Biochemist: The target is a BolA-like protein from Protostomia, and its site spans a helical surface and a neighbouring strand.

The target sequence is: MQAAIENKLKSLNPAHLDIKDFSDGCGAKFDVFIVSDVFNGKPLLERHRMVNGILSEEIPSIHALTLKTWTTSQWKSSMTSC

The 63-residue minibinder starts as: QMPFKYIFVVHYRKKDEFKIYLSKDGKDLNFFDEISGVSFKDVVEFYEEFAKIYNLKLIVKVQ

Backbone model:
């Protein structure tokens, strides 16, 4: 399941893609961190709609799908050097 | 995997956040996602559409 999610999300040309599997034997649970310029100028729910549309075949089998959908600007701002 | 039959959108007014749960029986809630910084109307419309796509019954609760 995780490989399919990863491959489908590559269609958004992510600058960064991190998928964590927290599945617990009763169902698939994923935490998805995706960074892409396609999210520029889009409100949060539109970003989630884009991701959900891509994963429409996987969602029926997923018990939890927590999304963090950042622009490259948001990601760059979160990276602070000490 | 058994398909879920219910989606719960729970609005926590004090924190202005929404927690989304899936359920097979309408009683046992499985955390699905959390979202904040969006309007109640927009969240409800979004998950009404989600529920229609996946044949779920939408239940909206305010805490």
């Amino acid at each position: 399941m995780q490989a399919a999610i990863e491959n489908k999300l590559k269609s958004l040309n992510p600058a960064h893609l991190d998928i964590k599997d927290f599945s617990d034997g009763c169902g698939a649970k994923f935490d998805v961190f995706i960074v892409s310029d396609v999210f520029n100028g889009k409100p949060l729910l539109e970003r989630h709609r884009m991701v959900n549309g891509i994963l429409s075949e996987e969602i029926p089998s997923i018990h939890a799908l927590t999304l963090k959908t950042w622009t490259t600007s948001q990601w760059k701002s979160s990276m602070t050097s000490c | 995997q058994m398909p879920f039959k219910y989606i719960f959108v729970v609005h926590y007014r004090k924190k202005d956040e929404f927690k989304i749960y899936l359920s097979k029986d309408g009683k046992d809630l499985n955390f699905f996602d959390e979202i904040s910084g969006v309007s109640f109307k927009d969240v409800v419309e979004f998950y009404e559409e989600f529920a229609k796509i996946y044949n779920l019954k939408l239940i909206v609760k305010v805490q």

How do they meet?

Structural biologist: The binder's first helix faces the target's helical surface, and its third strand pairs with the backbone of target L65. All structures and effects on binding here are computed predictions, not measurements.

Biochemist: The first step is F46N, replacing a helix residue that rests against target L45, H48 and R49. Does it help, hurt or make no difference?

Structural biologist: It is predicted to hurt badly. No reliable pose emerges, probably because small, polar asparagine cannot cover the surface the ring buries.

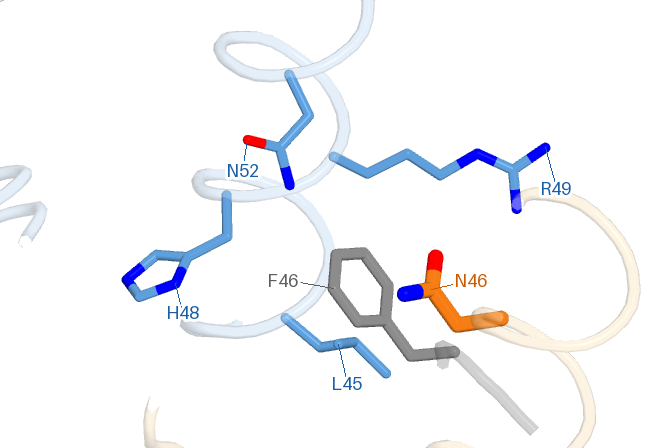
F46N beside target L45, H48, R49 and N52, with the old side chain gray, the new one orange and target residues blue. Throughout, dashed lines are the polar contacts of just the one model drawn; only those that persist from model to model count as bonds in the text.

Biochemist: In the binder's opening loop, Q1 grazes target S61 and F4 leans on target H63. Does Q1R/F4R tend to improve or spoil binding?

Structural biologist: It spoils predicted binding severely, leaving the pose uncertain. Lost ring packing or added positive charge could be responsible, but the edits can't be separated.

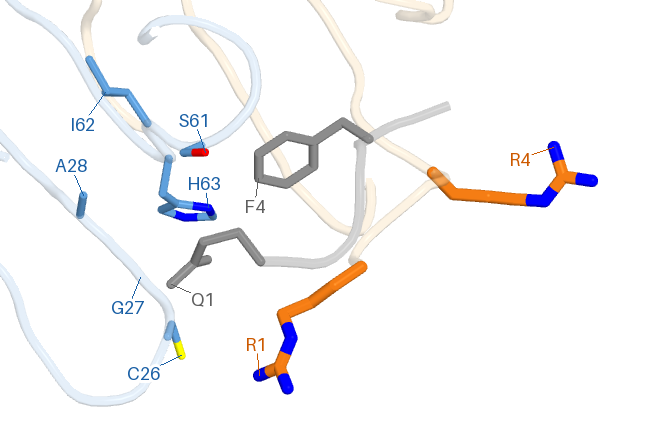
Q1R/F4R near target S61, I62 and H63.

Biochemist: Q1M/V38L changes Q1 again, plus a loop valine touching target L44 and L45. Where does it land relative to the working design?

Structural biologist: Far below it in the predictions, with no dependable placement. Leucine may crowd that patch, though methionine could also be at fault.

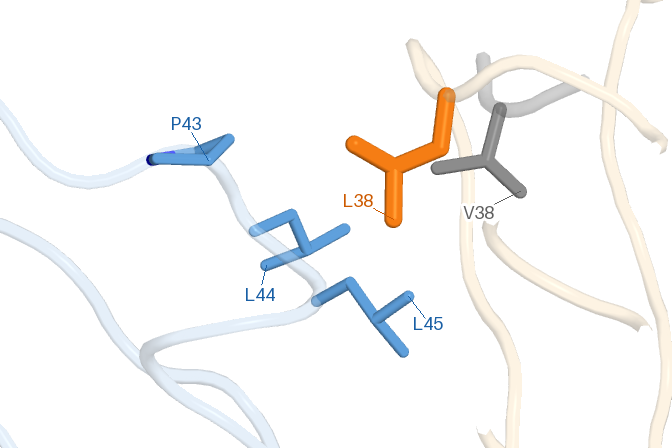
V38L beside target P43, L44 and L45.

Biochemist: Rate E34V, at a third-strand position with no lasting target contact.

Structural biologist: It is predicted to help, and joins the working design. Valine makes no lasting contact either, so contacts don't explain the gain. Its branched side chain favors strands and might steady this one.

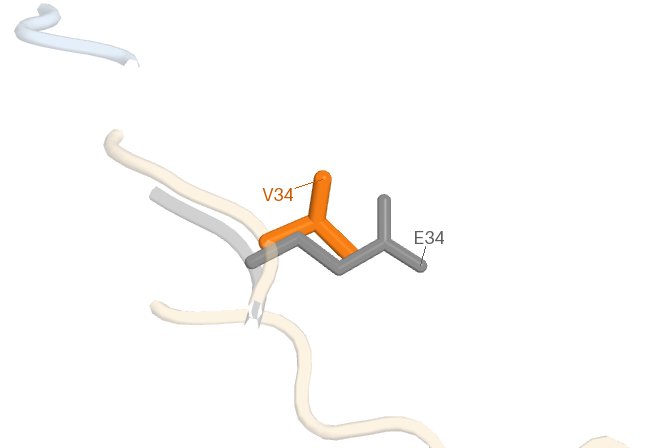
E34V, with no target residue close enough to draw.

Biochemist: Does F4Y, adding a hydroxyl to the ring against target H63, improve or spoil binding?

Structural biologist: It seems to do neither in the prediction, so F4 stays. Tyrosine keeps the packing and hydrogen-bonds to H63, while binder D33 and I35 pick up target T66 and L44, respectively. The new bond may merely replace one with water.

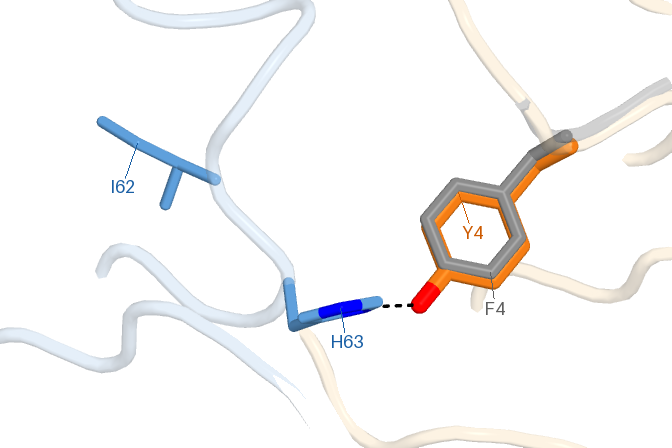
F4Y beside target I62 and H63.

Biochemist: F4T/F32N replaces that ring and strand residue F32, which lies against target H63, A64 and L65 and bonds to L65's backbone. Where does it land?

Structural biologist: Far below the working design, with no trustworthy complex predicted. Stripping both rings plausibly removes too much packing around target H63, though neither edit can be blamed alone.

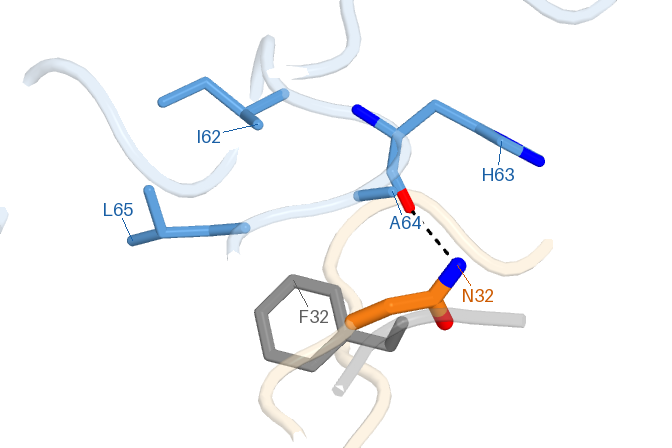
F32N beside target I62, H63, A64 and L65.

Biochemist: Rate F32Y, at that same position along target H63, A64 and L65.

Structural biologist: It helps, by prediction, and is carried forward. Tyrosine preserves the packing and backbone pairing. A backbone hydrogen bond to target T66 appears, and binder D33 settles against T66 too. That suggests a subtly reseated strand more than a direct role for the hydroxyl.

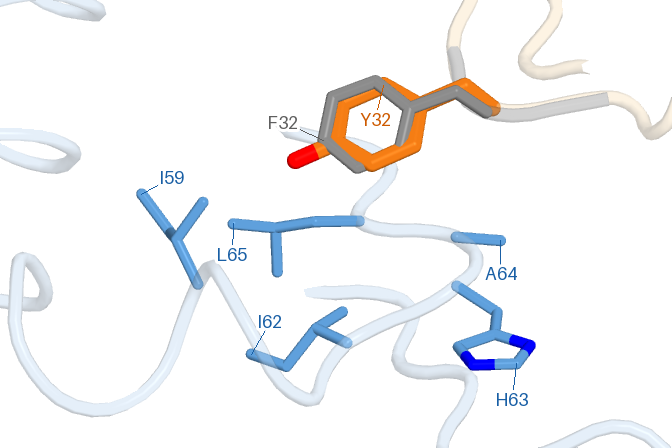
F32Y with target I59, I62, H63, A64 and L65.

Biochemist: Earlier in that strand, N30 has no consistent partner on the target. Does N30E improve or spoil things?

Structural biologist: Predicted binding is about the same, so N30 remains. Glutamate only brushes target H63, probably too lightly to matter.

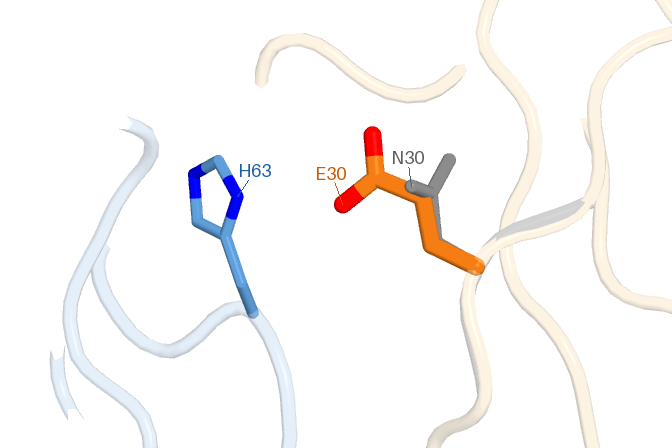
N30E near target H63.

Biochemist: Binder Q1 now skims target P60. Where does Q1N land?

Structural biologist: On par in the prediction, and it isn't kept. Asparagine skims P60 too, as one might expect of a similar amide at the chain's end.

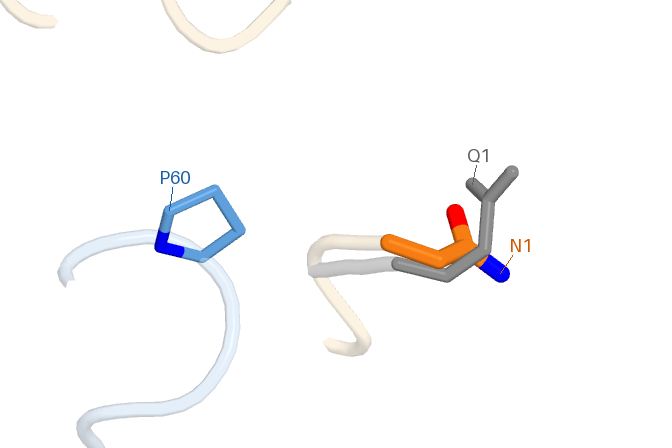
Q1N near target P60.

Biochemist: Rate K52N, at a binder helix position without a persistent target contact.

Structural biologist: Neutral, as modelled, so the lysine stays. Asparagine doesn't engage the target either, suggesting this charge contributes little.

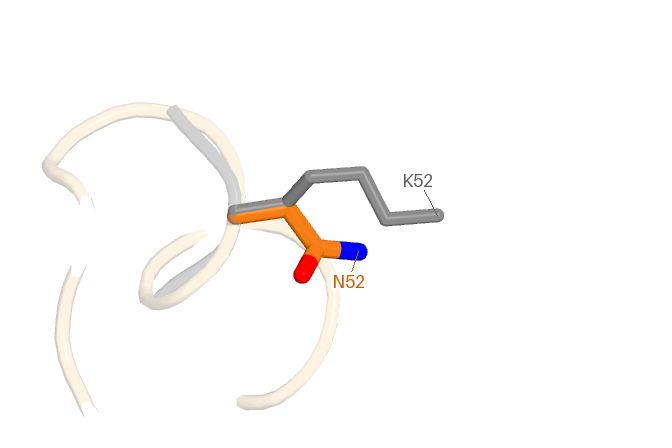
K52N in the binder, with no target residue near enough to show.

Biochemist: The next step is K14R/D33S. Loop residue K14 has no regular target contact, while strand residue D33 touches target T66 and hydrogen-bonds to the backbone of target L67. Does the pair improve or spoil binding?

Structural biologist: It improves predicted binding, and both edits enter the working design. R14 stays unengaged, while S33 hydrogen-bonds to the backbone of target L65. Binder I35 gains packing against target L44, and Y32 loses its bond to target T66. A small, uncharged serine may suit the paired strands better, but its effect isn't isolated.

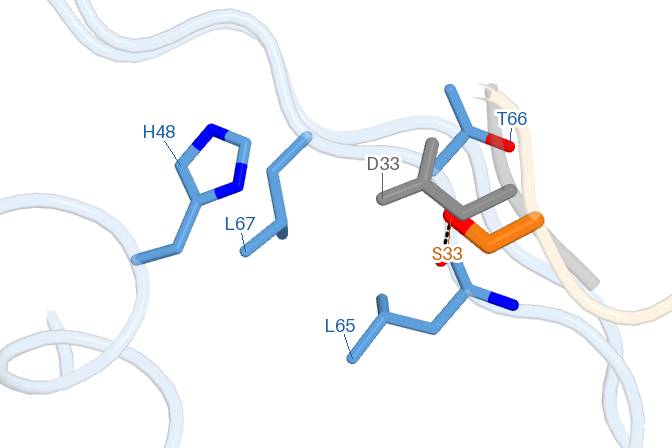
D33S with target H48, L65, T66 and L67.

Biochemist: Binder F46 covers target L45, H48 and R49, and binder E49 forms a salt bridge with that arginine. Where does F46I/E49K land?

Structural biologist: Far below the working design, without a credible predicted pose. The ring is gone, and lysine would put a positive charge near target R49. Either could contribute.

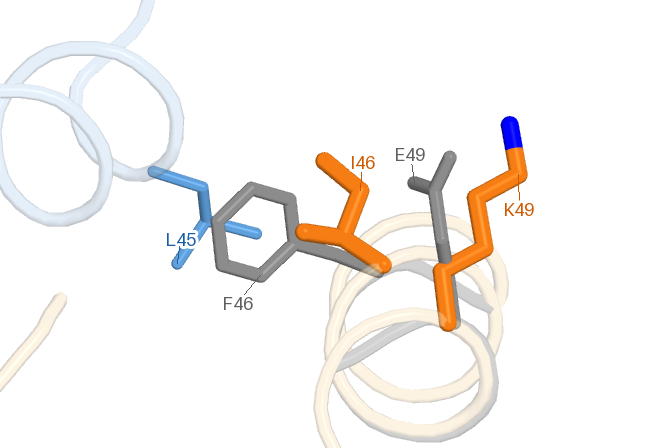
F46I/E49K near target L45, with the old binder laid onto the new pose.

Biochemist: Rate Q1N/H11Y. Q1 just reaches target P60, and H11, in the binder's first strand, holds no stable target contact.

Structural biologist: The prediction is neutral, and neither is kept. N1 still grazes P60 and Y11 finds no firm partner, so both positions look peripheral.

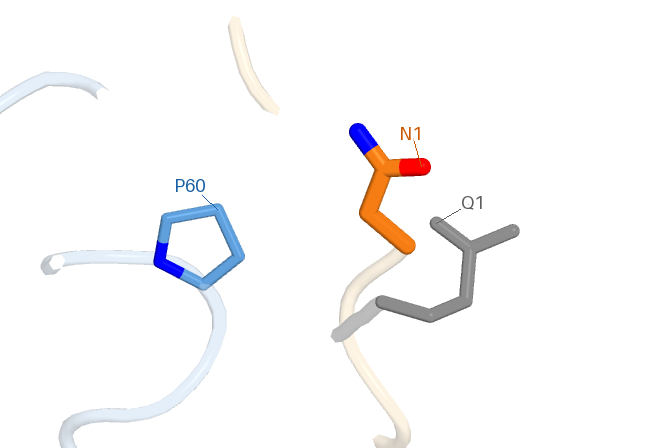
Q1N beside target P60.

Biochemist: Loop residue S36 brushes target L44, and F46 sits on target L45, H48 and R49. Does S36A/F46V improve or spoil binding?

Structural biologist: It is expected to spoil it greatly. A36 still brushes L44, but V46 reaches only L45. Binder D42 now touches L45 too, and binder Y54 bonds to the backbone of target S56, without compensating. Valine's short reach is the likelier cause, although alanine may contribute.

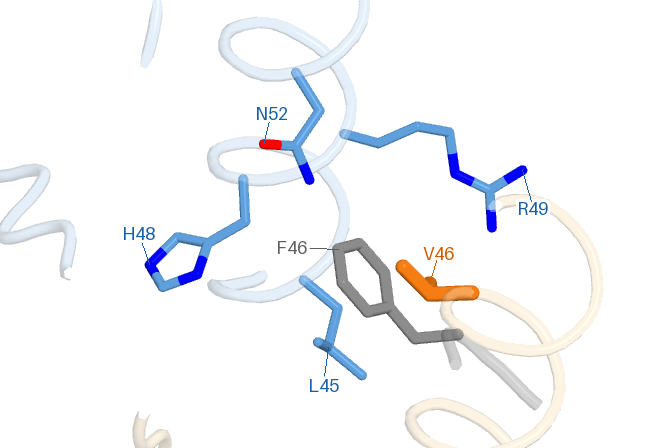
F46V with target L45, H48, R49 and N52.

Biochemist: Where does F46L alone land, on that same target patch?

Structural biologist: Far below the working design in predicted binding. Leucine holds target L45 and R49 but loses H48, and binder I35 loses L45. Hydrophobicity alone seems insufficient. Taken together, the edits here suggest a need for phenylalanine's broad, flat ring.

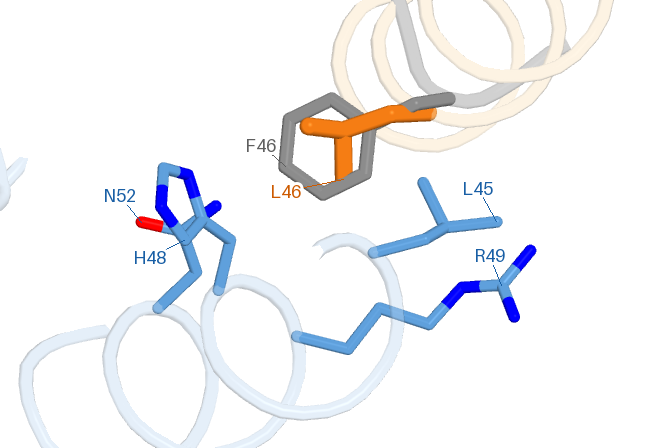
F46L with target L45, H48, R49 and N52.

Biochemist: Rate Y32I, replacing the residue that lies along target H63, A64 and L65 and pairs with L65's backbone.

Structural biologist: It hurts the prediction badly, and no convincing pose remains. Isoleucine favors strands, yet only phenylalanine and tyrosine fare well among the residues tried here, so aromatic packing probably supports the pairing.

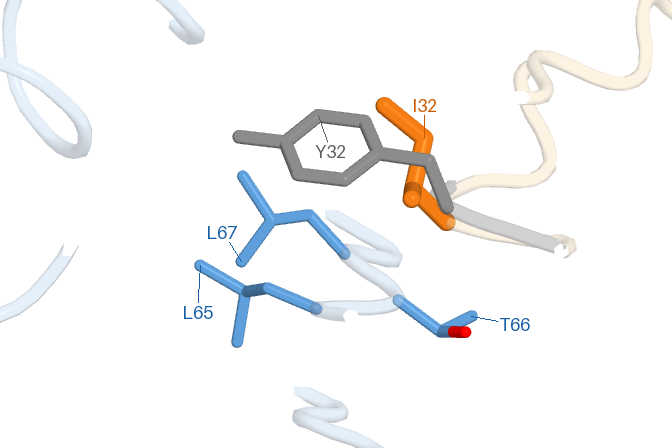
Y32I near target L65, T66 and L67, with the old binder laid onto the new pose.

Biochemist: Which design comes out best overall?

Structural biologist: The one carrying K14R/F32Y/D33S/E34V. It is predicted to bind far better than the start, with a confidently modelled interface.

Its sequence is: QMPFKYIFVVHYRRKDEFKIYLSKDGKDLNFYSVISGVSFKDVVEFYEEFAKIYNLKLIVKVQ

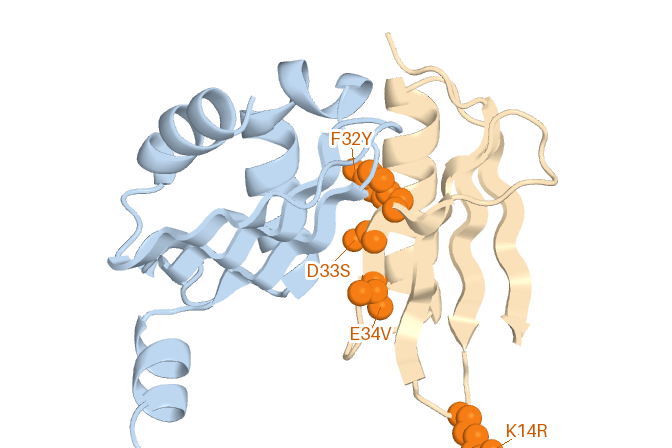
The whole final complex, target pale blue and binder pale orange, with side chains that differ from the start as orange spheres.

Biochemist: So what does this target want from a binder?

Structural biologist: The predictions favor phenylalanine at binder position 46, spanning target L45, H48 and R49, and an aromatic at 32, preferably tyrosine, whose backbone pairs with target L65. Along that strand they favor valine at 34 and serine at 33, the latter seen only alongside R14.

Around these, the favored design keeps hydrophobic I35 and V38 against target L44 and L45, F50 and Y54 against target I59, and M2 and Y54 against target P60. It also keeps a ring at 4 for target H63 and acidic E49 for target R49, though neither feature is removed on its own.

The predictions argue against polar or aliphatic replacements for the rings at 32 and 46, and show little gain from the edits tried at binder positions 1, 11, 30 and 52.